Mutating a minibinder against a MerR-type HTH protein

The target was an HTH merR-type domain-containing protein from Bacillales, possibly a single domain of it.

Target sequence: MSKIYTLSEVSRLMGASEPLILYWISLGRFPGVTLEEPVFRPDTKCVSPYGETLTIAEIEELYHQEQKRLGRDKPITLEEEIQILKDEIRYFEEKYGGPFEKTLGAKRELSSDEERDAVEWESLLRSLERRISNLNSQ

Starting binder: NPKLELMLDYAEWIANMAKIKARVVGSKKLLEKAKKFKRKAFKIARKGRKADPEKLKELMKELAEATKELIKFANEVYLLSKEKKAEDAAS

Here is the predicted structure of the unmutated complex.
Amino acid sequence: MSKIYTLSEVSRLMGASEPLILYWISLGRFPGVTLEEPVFRPDTKCVSPYGETLTIAEIEELYHQEQKRLGRDKPITLEEEIQILKDEIRYFEEKYGGPFEKTLGAKRELSSDEERDAVEWESLLRSLERRISNLNSQ
Amino acid sequence: NPKLELMLDYAEWIANMAKIKARVVGSKKLLEKAKKFKRKAFKIARKGRKADPEKLKELMKELAEATKELIKFANEVYLLSKEKKAEDAAS
Repeated sequence: MSKIYTLSEVSRLMGASEPLILYWISLGRFPGVTLEEPVFRPDTKCVSPYGETLTIAEIEELYHQEQKRLGRDKPITLEEEIQILKDEIRYFEEKYGGPFEKTLGAKRELSSDEERDAVEWESLLRSLERRISNLNSQ
Repeated sequence: NPKLELMLDYAEWIANMAKIKARVVGSKKLLEKAKKFKRKAFKIARKGRKADPEKLKELMKELAEATKELIKFANEVYLLSKEKKAEDAAS
């Protein structure tokens, strides 16, 4: 019998925040899944914003393929992923001498290189927030 | 602004999925468009956090339109790739 996936697990597999998945459930993008009890099965369908229908099992396979592209031949734990994100964020904190909100996030104008760094740094911060939220939801 | 942040979550997800699609089908053009879109989305969000309500409404519209454009382009690229695979399998 197929396993059951929680909201937190689907959030991690899809790389989408839990609020975004709840929003998609409310729009009917996960037929058969309710807001009251958001449980998913491997054969649960997702109608993506791209108009494709994928099962949770297919989404999980795409997640594993991306992990392999990143050089992770075995699935990493949520705690390990959080630590990787923190280390990547620390690189920017050391480069700019402080947290995002007091450095690049506070500047009115950014150079081309700073703009690229700001996008990457903020993307990491948002990813970290999502993974911490996933951890707290376990 | 919670609505702006949710729109950025959505845009970021759309961009990340477009990058994956681009790698699967081997489209360098889609990959570059997804990267450029992600930078634009974050730039719009930074402006939006500092904007008055009138400007914020304009920026949200701009973000939504850019997101729709990437979705449309990615779907076109992906559909053409599936048609080619079907033709190759039939020959």

All structures and binding effects here were computed rather than measured, and they could be mistaken.

1. If D9Q was made, the binder was predicted to bind the target far worse. In the binder's first helix, D9 had hydrogen-bonded to target S17 and formed a salt bridge with target R126. Glutamine, longer and uncharged, did neither and rested against target L20. Neighboring contacts slipped too, including that of binder W13 with target A16. The short carboxylate probably mattered because it engaged two distant stretches of the target's sequence at once. The starting binder remained the incumbent.

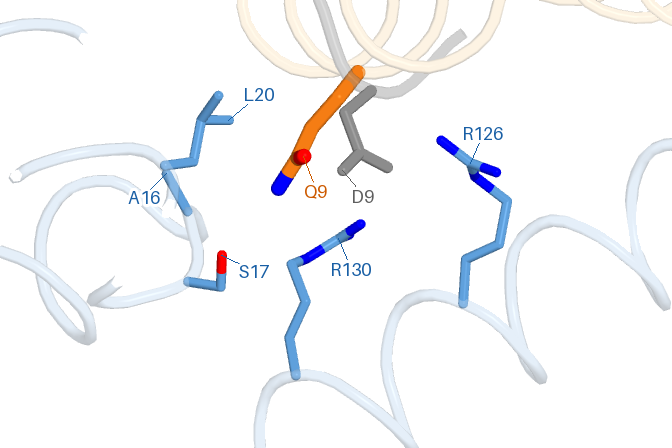
D9Q near target A16, S17, L20, R126 and R130, with the old side chain in gray, the new one in orange and target residues in blue. These views use one predicted model apiece and draw its polar contacts as dashes; the discussion ignores those that don't recur across predictions.

2. With A18V adopted, the target was expected to be held about as tightly as before. The first-helix alanine had only grazed target Y50, and the bulkier valine found no lasting partner. Binder I14 and A74 also lost touch with Y50, at no apparent cost. Alanine stayed.

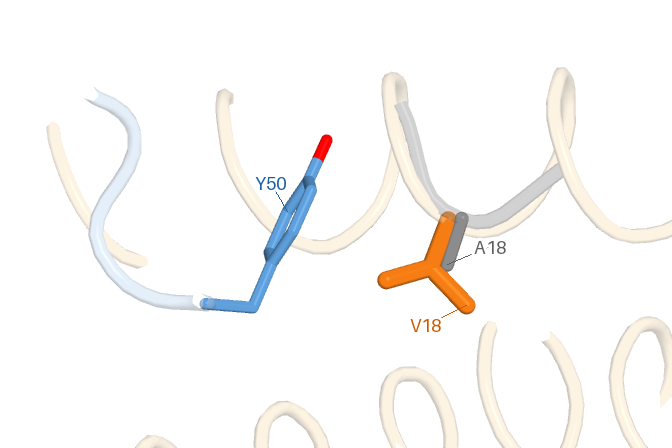
A18V beside target Y50.

3. With L6D in place, predicted binding was about the same as for the incumbent. L6, early in the first helix, had lain against target P19 and L20, whereas aspartate made no consistent contact. That small hydrophobic patch seemed to be dispensable, but giving it up gained nothing, so leucine was retained.

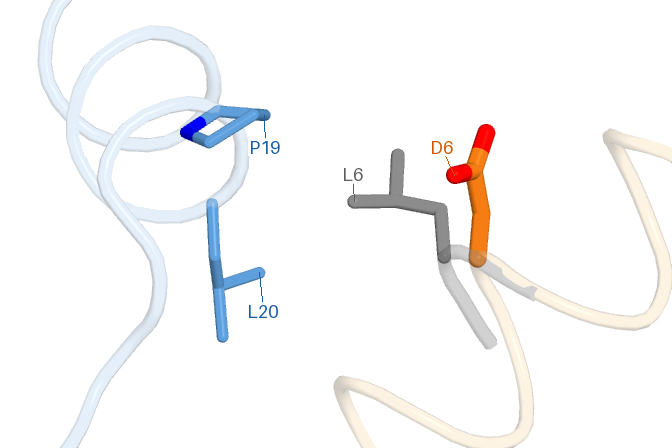
L6D near target P19 and L20.

4. When Y10E went into the binder, predicted affinity for the target rose. The first-helix tyrosine had leaned on target L20, W24 and P49. Glutamate kept the L20 contact and added a hydrogen bond to W24, whose indole NH is a natural donor for a carboxylate. Binder W13 also reached target S48, and the A18 backbone hydrogen-bonded to target Y50. A specific polar partner for W24 may have suited this spot better than an aromatic ring. The Y10E design became the incumbent.

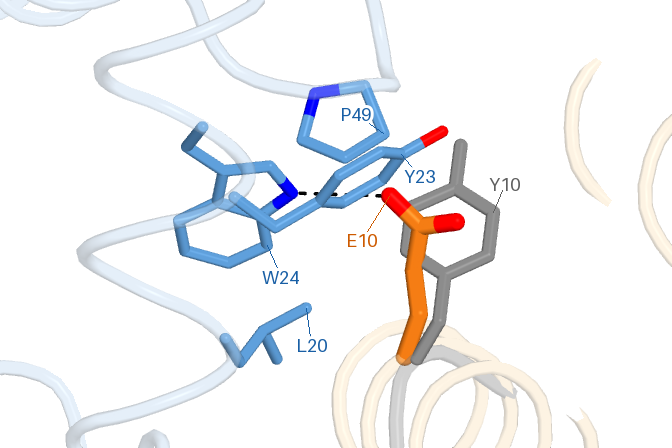
Y10E among target L20, Y23, W24 and P49.

5. When K33E was applied, the modelled hold on the target persisted unchanged. Neither lysine nor glutamate at this second-helix position engaged the target, which probably explained why a full charge reversal went unnoticed. The mutation was not carried forward.

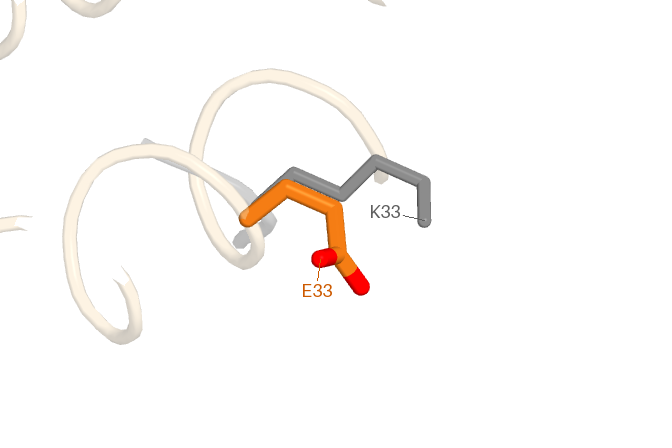
K33E, with no target residue close enough to be drawn.

6. The binder with E5R was a comparable hit to the incumbent in the predictions. Near the start of the first helix, E5 had formed a salt bridge and a backbone hydrogen bond with target R126. Arginine paired with target E129 instead, while binder E12 lost its hydrogen bond to target S123 and binder R46 its salt bridge to target E115. The reversal was tolerated, perhaps because binder D9 and E12 still supplied negative charge to R126. E5 stayed.

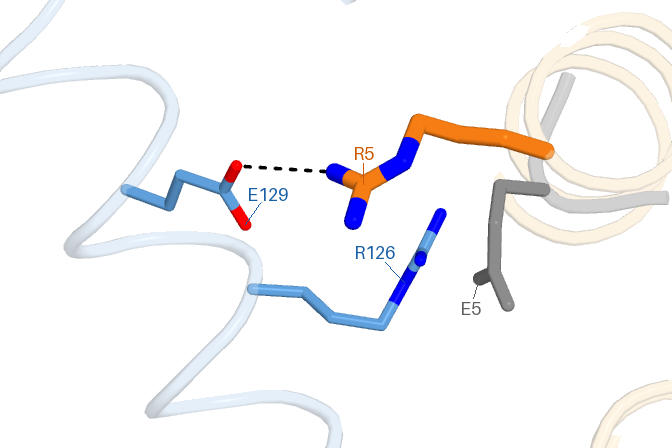
E5R near target R126 and E129.

7. If K43F was made, the binder was predicted to bind equally well. The second-helix lysine had rested against target E115. Phenylalanine, which has little to offer a carboxylate, found no stable contact, and the salt bridge from binder R46 to E115 disappeared too. These contacts appeared to count for little, and the incumbent stood.

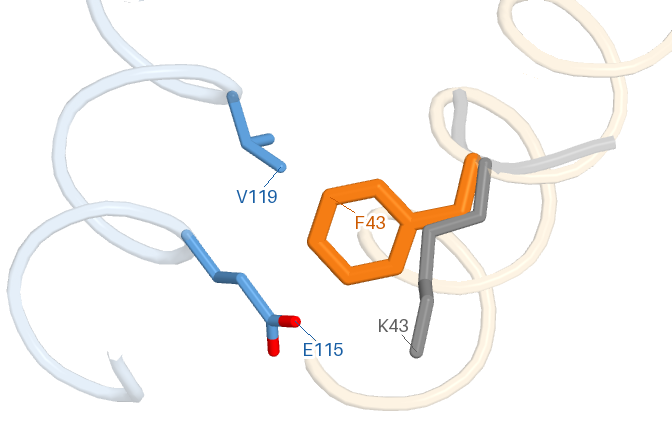
K43F near target E115 and V119.

8. With W13D adopted, the target was expected to be held more weakly. From the first helix, W13 had spread across target M14, A16, W24, S48, P49 and Y50, and had hydrogen-bonded to the M14 backbone. Aspartate touched only W24. A plausible reading was that so short a side chain left this largely nonpolar surface uncovered while holding a charge close to it. Tryptophan was kept.

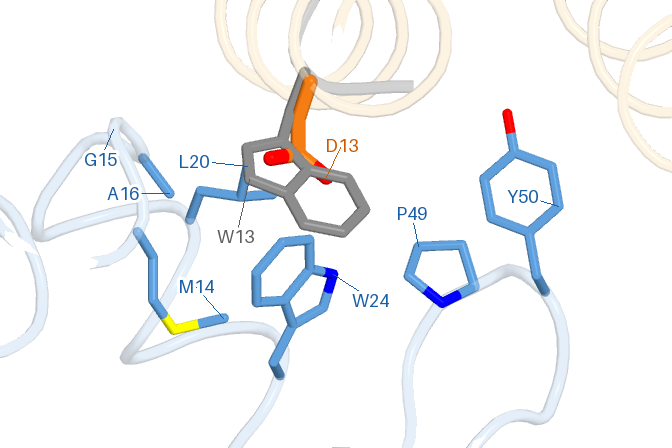
W13D among target M14, G15, A16, L20, W24, P49 and Y50.

9. With E5L in place, computed binding was about the same as for the incumbent. Leucine gave up the glutamate's bonds to target R126 and found no replacement. Elsewhere, binder D9 met target L20 and binder R46 formed a salt bridge with target E122. With acidic, basic and hydrophobic residues all performing alike, position 5 looked permissive. The incumbent was unchanged.

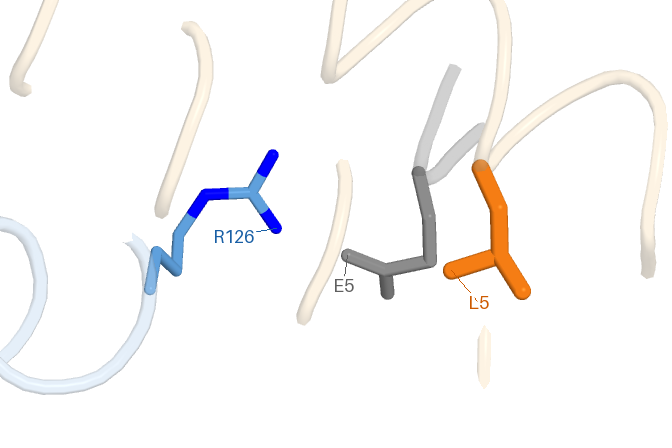
E5L beside target R126.

10. When K21H went into the binder, predicted affinity rose. K21, further along the first helix, had lain against target Y50 and formed a salt bridge with E52, on a target strand. Histidine kept the Y50 contact and hydrogen-bonded to E52 instead. Its compact ring may have fitted beside the tyrosine better than a flexible lysine did. Other contacts shifted both ways: binder E10 gained target P49, for example, while binder W13 lost it. The D9 contact with target L20 and the R46 bridge to target E122 appeared again, but they had brought no benefit with E5L. The new incumbent was Y10E+K21H.

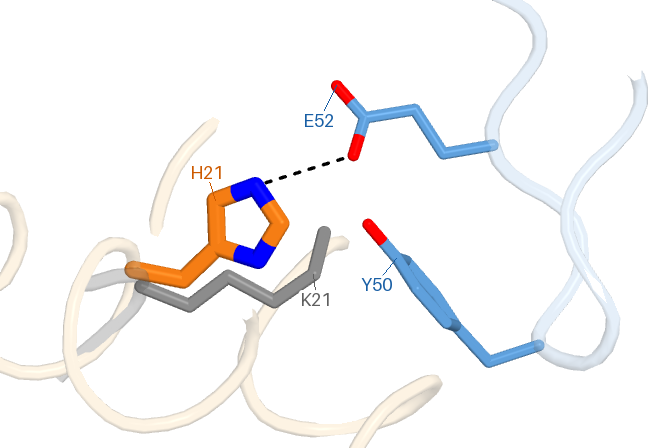
K21H beside target Y50 and E52.

11. When N75Q was applied, the predicted grip on the target held steady. In the binder's third helix, asparagine and glutamine each nestled against target Y50 and hydrogen-bonded to its backbone. The longer amide apparently did the same job, and N75 stayed.

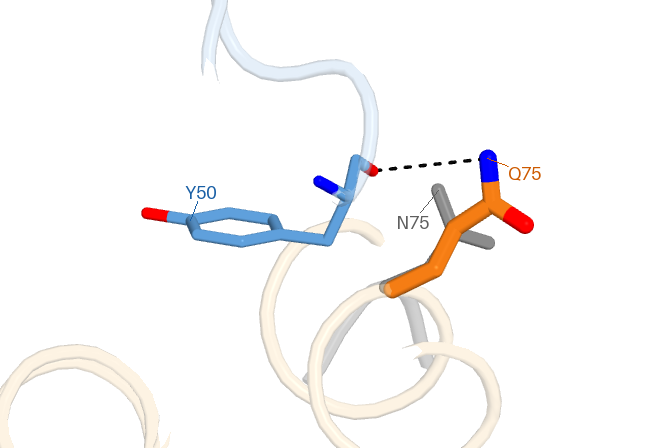
N75Q beside target Y50.

12. The binder with D88E came out as a comparable hit to the incumbent in the modelling. This position, late in the third helix, had no lasting contact with the target before or after. The conservative swap left the charge the same and was not retained.

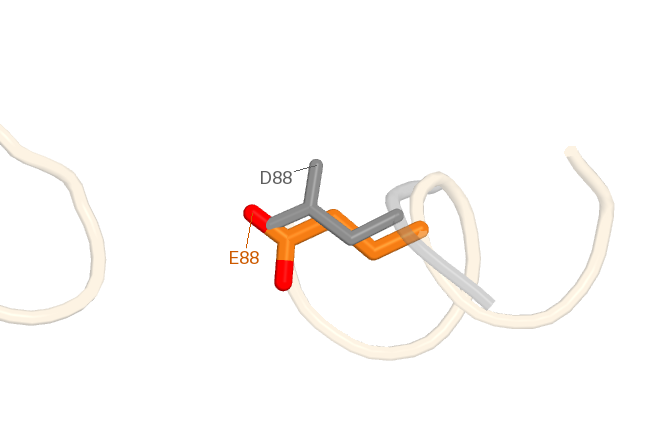
D88E, with no target residue within drawing range.

13. If W13E was made, the binder was predicted to bind about equally well. Glutamate lost the tryptophan's broad footprint and touched only target L20, and binder H21 came away from target Y50. Meanwhile binder D9 gained a salt bridge to target R130, and binder E12 regained a hydrogen bond to target S123. Those bonds may have compensated, but the contacts did not fully explain why W13E was tolerated when W13D was not. The two were also made on different incumbents, so side-chain length could not be singled out. W13 remained.

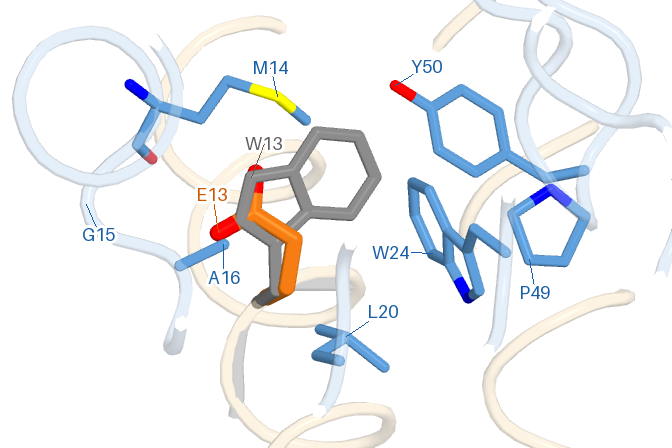
W13E among target M14, G15, A16, L20, W24, P49 and Y50.

14. With F42Y adopted, the target was expected to be held equally tightly. Both rings, projecting from the second helix, lay along a target helix at V119, E122, S123 and R126. Binder E12 traded its salt bridge to R126 for a hydrogen bond to S123. The added hydroxyl made no hydrogen bond to the target, so the ring was probably what counted. F42 stayed.

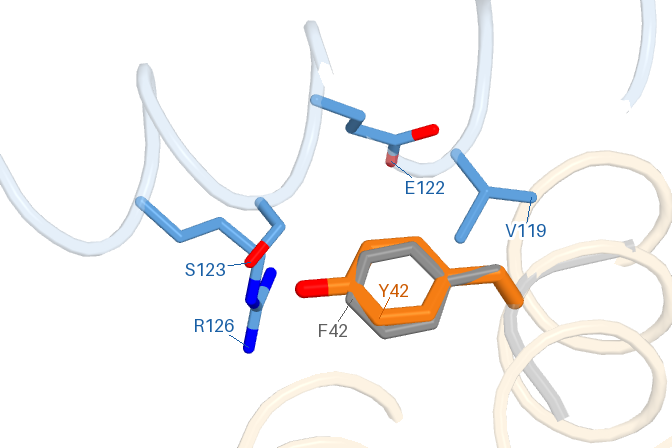
F42Y against target V119, E122, S123 and R126.

15. With K43N in place, predicted binding matched that of the incumbent. Lysine only brushed target E115 in this background, whereas asparagine sat against it and formed a hydrogen bond. Binder R46, however, lost its salt bridge to that same glutamate. As with K43F, rearranging the contacts around E115 seemed to matter little, and the mutation was dropped.

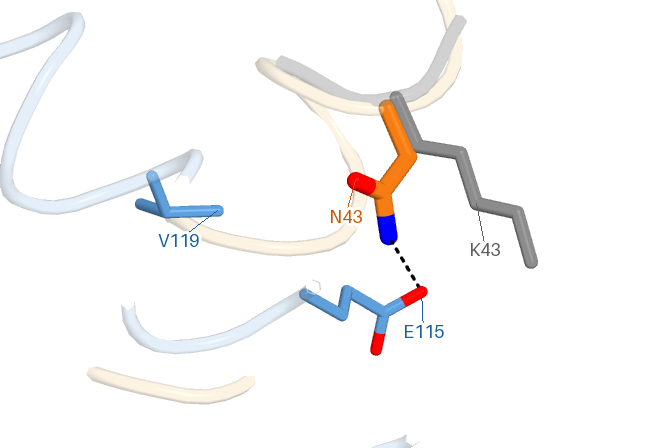
K43N near target E115 and V119.

16. When I20F went into the binder, predicted affinity held. The first-helix isoleucine had touched target E66, and phenylalanine touched target L62 instead. Although leucine is the more natural partner for a hydrophobic side chain, exchanging one small contact for another brought no evident gain. I20 was kept.

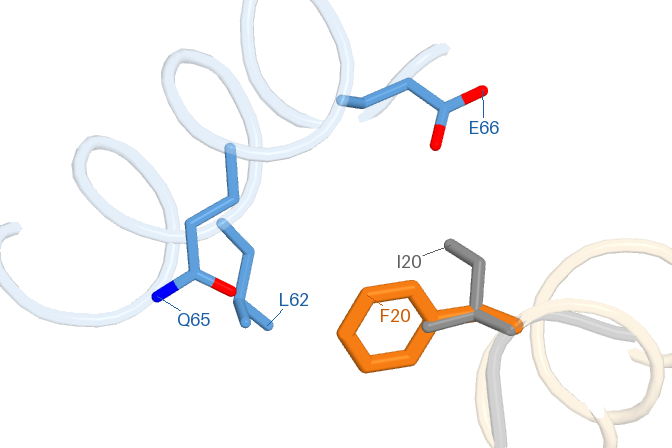
I20F near target L62, Q65 and E66.

The best design overall was Y10E+K21H. It was predicted to bind far better than the starting binder, and its interface was modelled with confidence.

Final binder: NPKLELMLDEAEWIANMAKIHARVVGSKKLLEKAKKFKRKAFKIARKGRKADPEKLKELMKELAEATKELIKFANEVYLLSKEKKAEDAAS

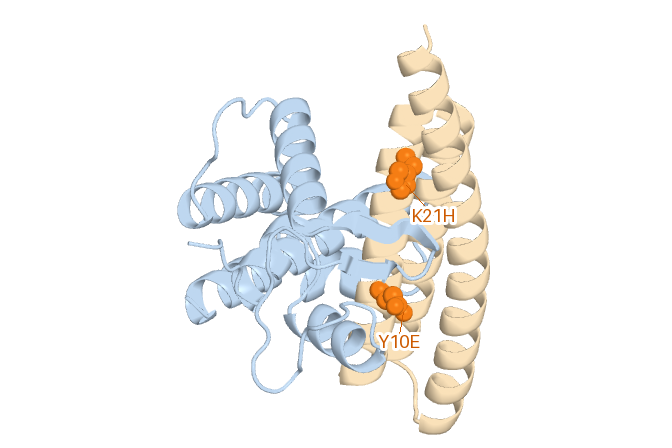
The final complex, with the target in pale blue, the binder in pale orange and the side chains that differ from the start as orange spheres.

So what did this target want? The predictions favored a first helix carrying well-placed polar groups. Binder position 9 did best with aspartate, linking target S17 and R126, while binder E12 added salt bridges to target R126 and R130. Position 10 preferred glutamate, hydrogen-bonded to target W24, over tyrosine. Position 21 preferred histidine over lysine beside target Y50 and E52.

Around these sat the larger contact surfaces. Binder W13 covered the patch around target M14, A16 and W24, although its glutamate variant showed that tryptophan was not strictly required in the models. Either aromatic ring tried at binder position 42 suited the target helix from V119 to R126. Either amide at position 75 served the target Y50 backbone, with binder M17, I71, A74 and Y78 also gathered around that tyrosine.

The predictions argued most strongly against glutamine at binder position 9, and also against aspartate at position 13. They were indifferent to the mutations tried at positions 5, 6, 18, 20, 33, 43 and 88, even where a new salt bridge or hydrogen bond appeared. What they favored was keeping D9 and supplying hydrogen-bonding partners for target W24 and E52.